# A nanobody against the strand face of a HicB-like antitoxin

A tyrosine, the only one in the target, sits on a strand in a surface that mixes hydrophobic side chains with several acidic ones and an arginine. The target is a bacterial protein containing a HicB-like antitoxin domain, and the binder is a nanobody of 116 residues.

Target sequence: MRITIELEREVDGRWIAEAPDFPGVLVYGQDETDALQRVQALALRCIAERLENGEVVPGLEHITFSVPDHAPVAVC

Starting binder: QLQLVESGGGLVQAGGSMRLSCAASGTTFILMMGWHRQAPGKQRELVAKILIGVADYDDSVKGRFTISRDNTKNTVYLQMNSLKVEDTAVYYCAARLSVRVKGLYWGQGTQVTVSS

The predicted pose of the binder on its target:
């Protein structure tokens, strides 16, 4: 499964990160790295919650985070 | 289609209070909601925005205005206290759908007039 991450710097230097395919998965970070780490953690927690609720989540064998302006970051 | 419907504007005395409301319909998720204002002869400027429960304010309204959002109704509010004549403007509700979408969606605007 490929999880797309969108990142944007605000005028005051904070960063917004979102996983748009997962509604409500968005965070502020102090910098780009912090925002990326926080949103990745939240996305994985969202997946865990879906599994605990009995949902079928395909592609768990290989999870990749994709940031359009960066190389993909593999979790495993 | 995203629609923004504003209410609560009008005439108020300096030092008074007013609450603006903006209800959004036509979508299930909105990244950010906020308020902008445009005074006569000036550019439209950000007043306040709220994203992930974090409120941000223009310096000219800090301590006097409070933005809040009811996500269950997709409704944003602007509580305006200690109003000044300088706050007179058309107030526009604004929404951004996602980080991927760069543009803002706008309401029709509501006139706020503060008399001395």
């Amino acid at each position: 499964m490929r999880i797309t991450i969108e990142l944007e710097r605000e005028v005051d230097g904070r960063w917004i990160a979102e996983a748009p395919d997962f509604p409500g998965v968005l965070v502020y970070g102090q910098d780009e790295t912090d925002a990326l780490q926080r949103v990745q953690a939240l996305a994985l927690r969202c997946i865990a919650e879906r599994l605990e609720n009995g949902e079928v989540v395909p592609g768990l064998e290989h999870i990749t985070f994709s940031v359009p302006d960066h190389a993909p970051v593999a979790v495993c | 289609q995203l629609q923004l419907v504003e209410s609560g504007g009008g005439l108020v005395q300096a030092g008074g209070s007013m609450r603006l409301s903006c209800a959004a319909s036509g979508t299930t998720f909105i990244l950010m909601m906020g308020w902008h204002r445009q005074a006569p002869g000036k550019q439209r400027e950000l007043v306040a925005k709220i994203l992930i429960g974090v409120a941000d304010y223009d310096d000219s309204v800090k301590g006097r205005f409070t933005i809040s959002r009811d996500n269950t109704k997709n409704t944003v509010y602007l509580q305006m206290n200690s109003l000044k004549v300088e706050d007179t403007a058309v107030y526009y509700c604004a929404a951004r759908l996602s980080v991927r979408v760069k543009g803002l969606y706008w309401g029709q605007g509501t006139q706020v007039t503060v008399s001395s």

All structures and outcomes described here are predicted by a model, and none comes from an experiment. Each round compares a variant with the parent sequence, the best design so far. Substitutions are always in the binder, and numbering runs sequentially along each chain rather than by an antibody scheme.

## The binder's three loops

Round 1 makes V99K in CDR3. The starting binder cannot be placed reliably on the target, so V99, like its other residues, has no assignable contacts. The variant scores below the parent sequence. Its placement is also uncertain, so a positive charge here does not seem enough to engage this acidic target.

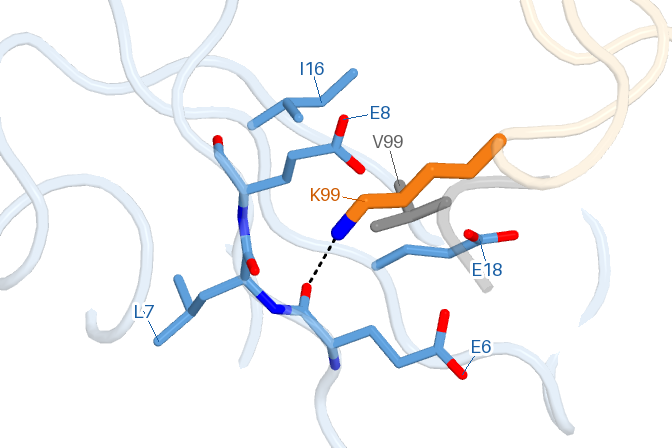
V99K near target E6, E8, I16 and E18, with the old side chain gray, the new one orange and target residues blue. In every panel, a dashed line is a polar contact in that particular model; only those that persist from model to model count as bonds in the text.

Round 2 tries F29L, trading a CDR1 ring for a smaller aliphatic group. Predicted affinity is about unchanged, and the parent sequence stays. L29 rests against P23 in a target loop, with no evident benefit.

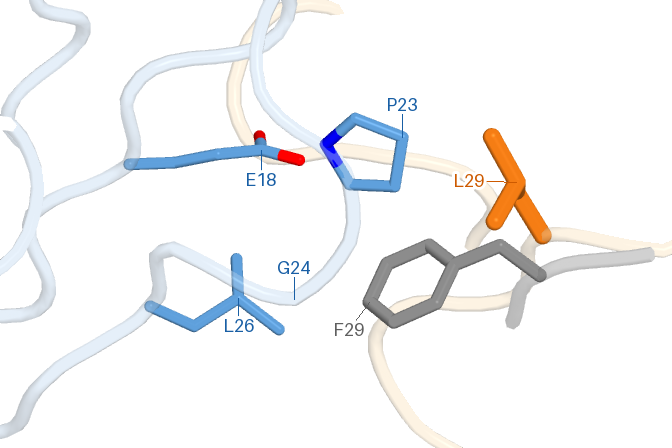
F29L with target E18, P23, G24 and L26.

Round 3 enlarges a small polar CDR3 residue with S98Y. The result is a predicted loss. No dependable complex emerges to show why.

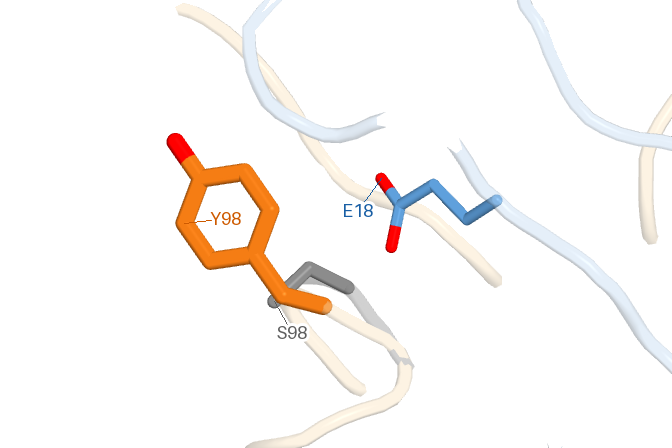
S98Y with target E18.

Round 4 puts rings into CDR2 and CDR3 with I52F + S98H. Predicted affinity falls. The binder's position remains unsettled, and either substitution could be responsible.

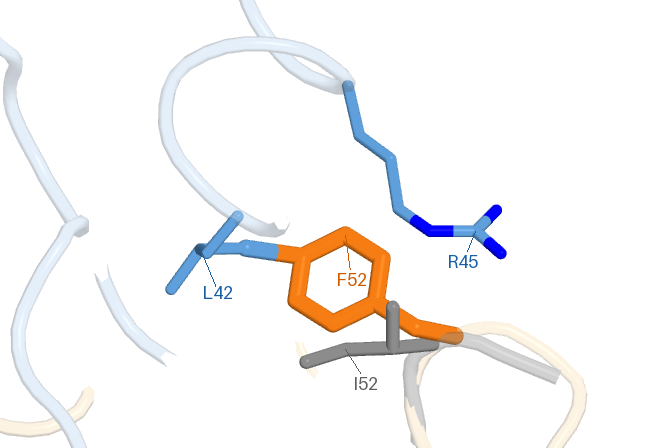
I52F near target L42 and R45, with the old binder overlaid on the new pose.

Round 5 replaces a CDR2 acid with an aromatic residue, D56Y. This is predicted to be harmful. There are no reliable contacts to explain the loss.

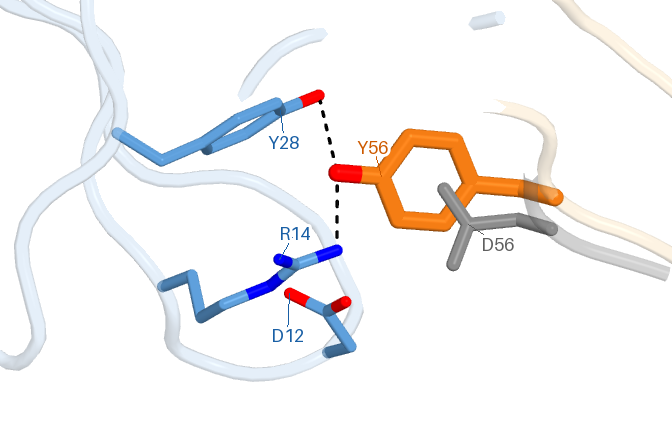
D56Y with target D12, R14 and Y28.

Round 6 combines L51Y + S98T, adding a phenol to CDR2 and a methyl branch to CDR3. The pair scores below the parent sequence. Both side chains grow, but the modelled complex is too uncertain to blame crowding.

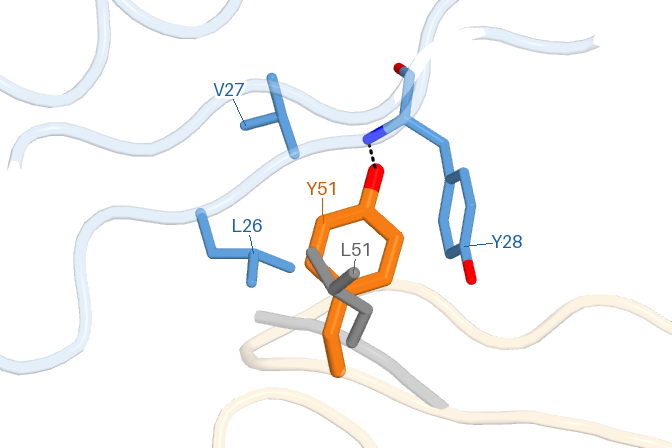
L51Y near target L26, V27 and Y28, with the old binder overlaid on the new pose.

Round 7 makes the CDR3 serine acidic with S98D. Predicted affinity falls. Repulsion from the target's glutamates is conceivable, though no trustworthy placement supports it, and it would not explain the loss with tyrosine.

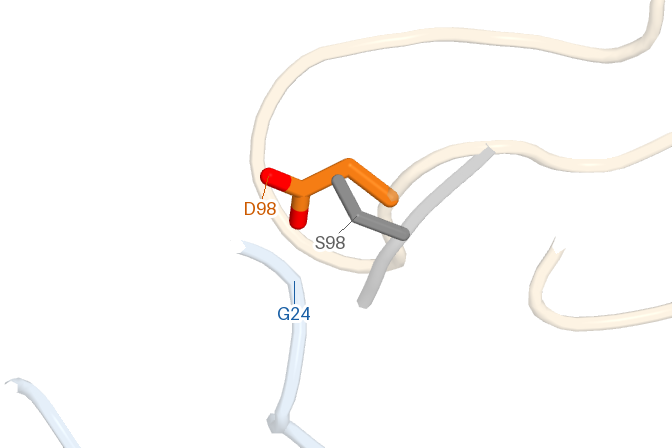
S98D near target G24, with the old binder overlaid on the new pose.

Round 8 makes K49R + V54M in CDR2, keeping one residue positive and the other hydrophobic. The outcome is a predicted loss. The binding geometry stays unresolved, and so does the cause.

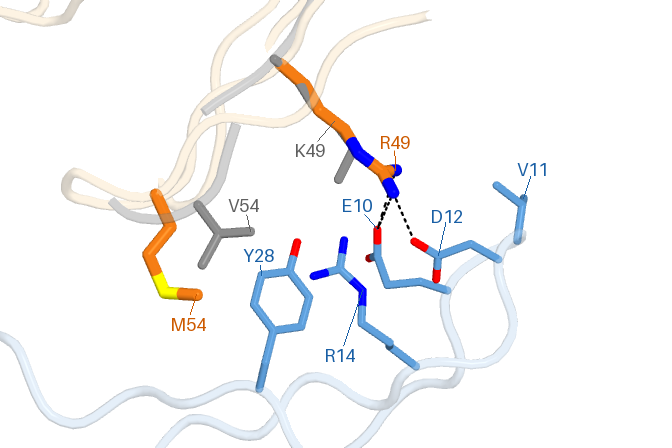
K49R + V54M with target E10, D12, R14 and Y28.

Round 9 exchanges the CDR1 phenylalanine for a polar amide, F29N. The substitution is predicted to be harmless, but brings no clear gain and is not kept. N29 makes no lasting contact with the target.

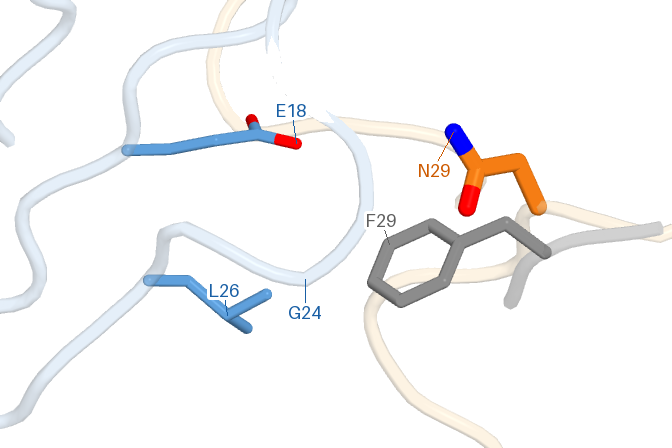
F29N with target E18, G24 and L26.

## The target's strand face

Round 10 makes I52V + V99L, shortening a CDR2 side chain by one carbon and enlarging a CDR3 side chain by one. Neither old residue has assignable contacts. Predicted affinity rises sharply, and the variant becomes the parent sequence.

The binder now has a well-defined position. V52 lies against target L26 and Y28. L99 reaches across two target strands, touching E6, L7 and E8 on one and I16, A17 and E18 on the other, while its backbone hydrogen-bonds to E18. Leucine can suit such acidic surroundings because each glutamate has a nonpolar stem beneath its charged tip. A closer fit at one or both positions probably explains the gain, but neither substitution is tested alone.

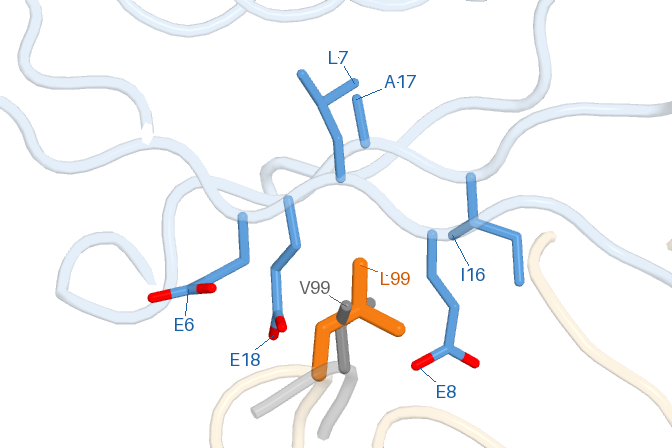
V99L with target E6, L7, E8, I16, A17 and E18.

Round 11 tries F29N + R96Y. In the parent sequence, F29 touches target P23, G24 and L26, and R96 in CDR3 forms a salt bridge with target E8. The predicted loss is large, and the binder no longer has a reliable placement. Tyrosine cannot replace the salt bridge, which makes R96Y a suspect. However, F29N was harmless only in a poorly placed binder and may matter here.

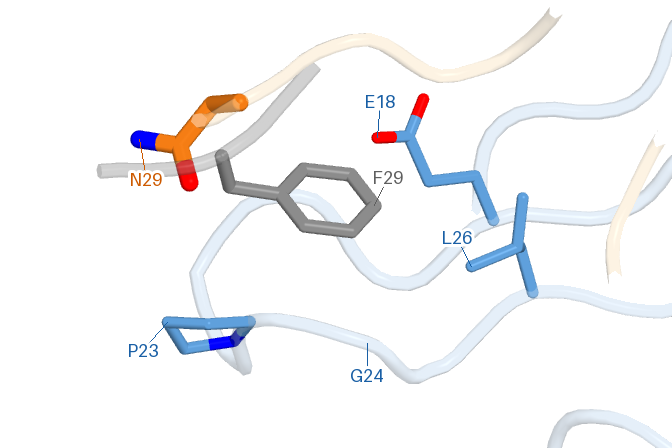
F29N with target E18, P23, G24 and L26.

## Around target L26 and Y28

Round 12 makes L31I in CDR1, where the leucine contacts target L26. The variant scores above the parent sequence and replaces it. I31 touches the same target residue, so the contact alone does not explain the gain. Isoleucine branches closer to the backbone and may seat the loop more favorably.

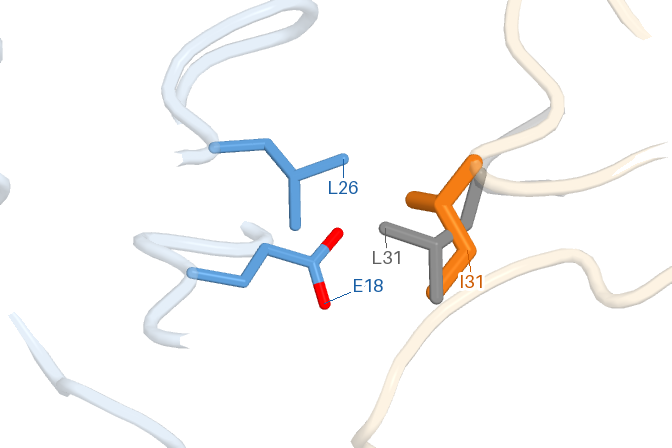
L31I with target E18 and L26.

Round 13 makes I31L + V54I, at residues that rest on target L26 and Y28, respectively. Predicted affinity falls. Both contacts persist and binder F29 regains target L26, but binder K49 loses a hydrogen bond to target Y28. Undoing the previous gain may be explanation enough, leaving the effect of V54I unknown.

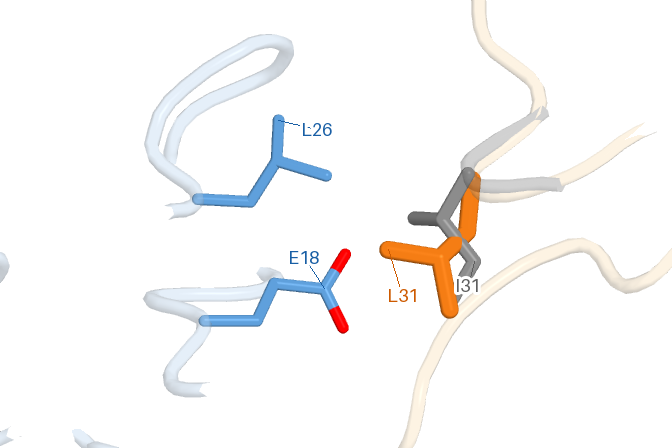
I31L with target E18 and L26.

Round 14 tests I31L + L51I. I31 touches target L26, while L51 spans target I16, L26 and Y28. The pair is predicted to be harmful. L31 and F29 both meet target L26, but I51 reaches only Y28, and the hydrogen bonds from binder K49 to target Y28 and binder S98 to target E18 disappear. Poorer coverage of the hydrophobic patch may add to the cost of the reversion.

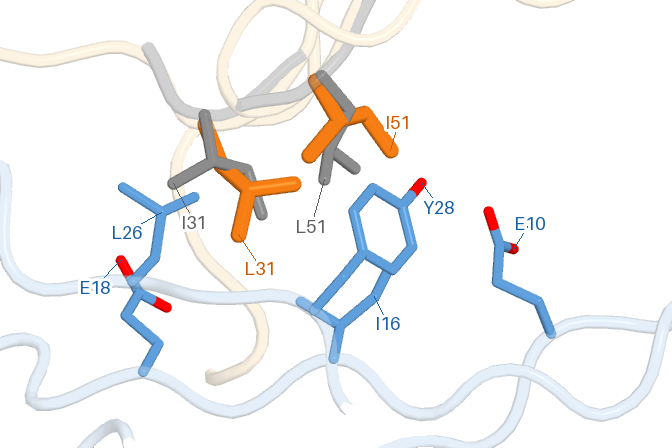
I31L + L51I with target I16, E18, L26 and Y28.

Round 15 combines I31L + D56Y. I31 sits on target L26, and D56 forms a salt bridge with target R14 while lying close to the acids E10 and D12. The variant scores far below the parent sequence. Y56 touches target V11 in place of the bridge. Target L26 keeps binder residue 31 and gains F29 but loses L51, and binder K49 parts from target R14 and Y28. Since the drop exceeds that expected from I31L alone, losing the salt bridge probably contributes.

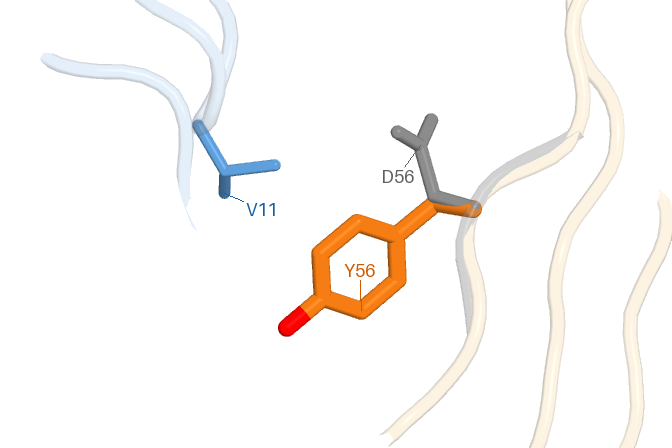
D56Y near target V11, with the old binder overlaid on the new pose.

Round 16 makes I31V + L51F, shrinking the residue on target L26 and enlarging the one across I16, L26 and Y28. The result is a predicted loss. Both positions keep their partners, but binder L99 loses target L7, and binder M32 and K49 pick up the target's terminal C76. The altered shapes may fit less well, though the contacts single out neither substitution.

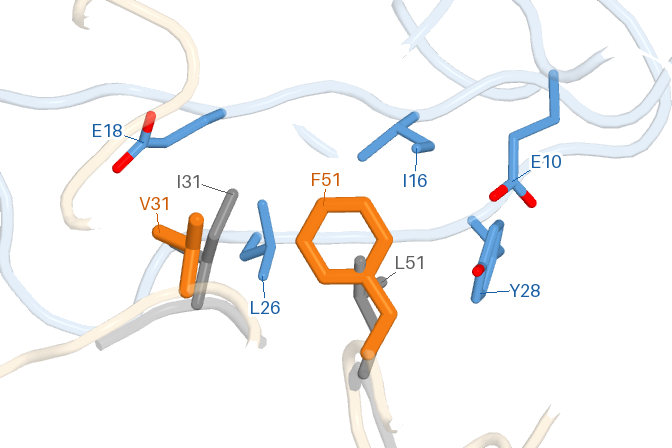
I31V + L51F with target I16, E18, L26 and Y28.

## The target's acidic side chains

Round 17 makes R100H in CDR3, where the arginine lies along target P20 and forms a salt bridge with D21. Predicted affinity falls. H100 instead touches and hydrogen-bonds to target E6, and binder S98 loses its bond to target E18. Histidine, shorter and mostly uncharged, probably cannot stand in for arginine at the acidic loop.

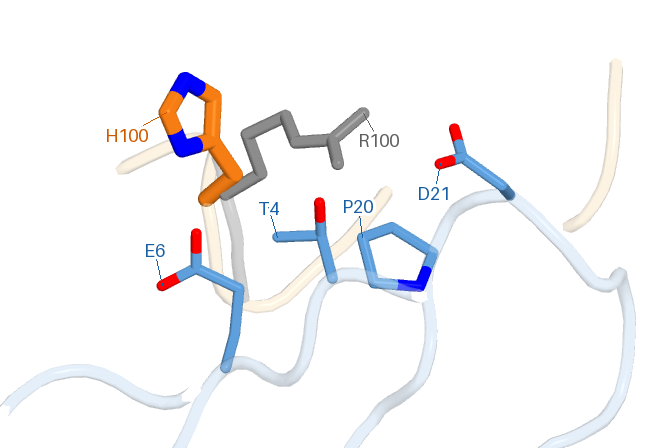
R100H with target T4, E6, P20 and D21.

Round 18 tries S98N + L99N. Both old residues hydrogen-bond to target E18, and L99 also covers the strands around target L7 and A17. The predicted loss is large, and the binder's placement becomes uncertain. A polar amide is probably a poor replacement for leucine's broad nonpolar contact, although S98N may share the blame.

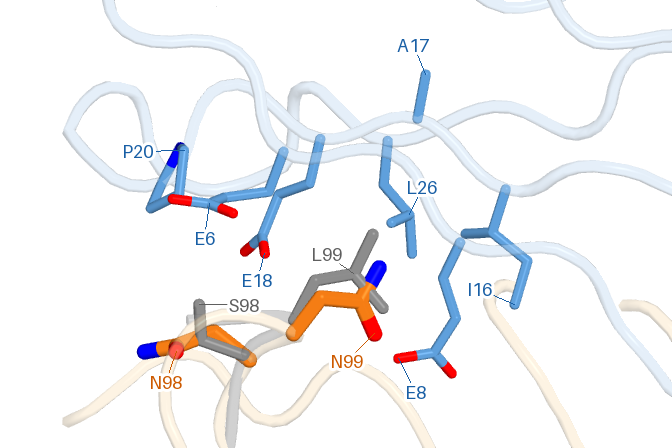
S98N + L99N near target E6, E8, I16 and E18, with the variant overlaid on the earlier design's pose.

Round 19 makes L51V + D56R, shortening the residue across target I16, L26 and Y28 and reversing the charge paired with target R14. The variant scores below the parent sequence. V51 retains only target Y28, to which binder K49 no longer hydrogen-bonds. R56 forms a salt bridge with target D12 but sits near the positive R14, from which K49 withdraws. The new bridge apparently does not make up for the contacts given up.

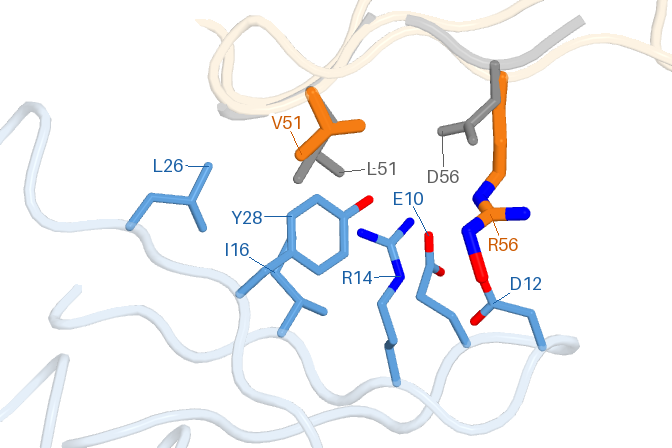
L51V + D56R with target D12, R14, I16, L26 and Y28.

## The whole interface

The best design is the variant from round 12. It carries L31I + I52V + V99L, scores far above the starting binder and has a confidently predicted interface.

Final binder: QLQLVESGGGLVQAGGSMRLSCAASGTTFIIMMGWHRQAPGKQRELVAKILVGVADYDDSVKGRFTISRDNTKNTVYLQMNSLKVEDTAVYYCAARLSLRVKGLYWGQGTQVTVSS

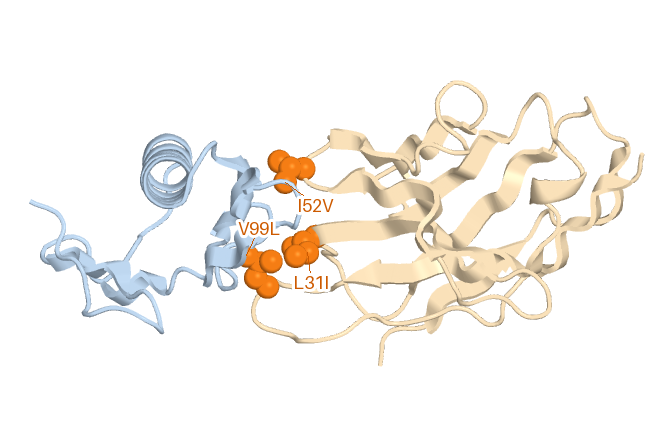
The final complex, with the target pale blue, the binder pale orange and the side chains changed by L31I + I52V + V99L as orange spheres.

The predictions favor aliphatic side chains of particular sizes on the target's strands. Binder L99 spans the target segments E6 to E8 and I16 to E18, I31 meets L26, L51 covers I16, L26 and Y28, and V52 lies along L26 to Y28. The evidence for V52 and L99 comes mainly as a pair. At the edges, binder V54 touches target Y28, and binder F29 rests on target P23 and G24.

Around this center, the predictions favor complementary polar groups. Binder R96, R100 and K49 pair with target E8, D21 and E10, respectively, and binder D56 pairs with target R14. Binder K49 also hydrogen-bonds to target Y28, and the small S98 to target E18.

The substitutions to avoid, on these predictions, are polar or charged residues at binder position 99, leucine in place of isoleucine at 31, tyrosine at 56 and histidine at 100. Every variant that replaces L51, D56, R96 or S98 also scores below its parent sequence, though often with a second substitution present. On this surface, even isomers such as leucine and isoleucine should not be assumed interchangeable.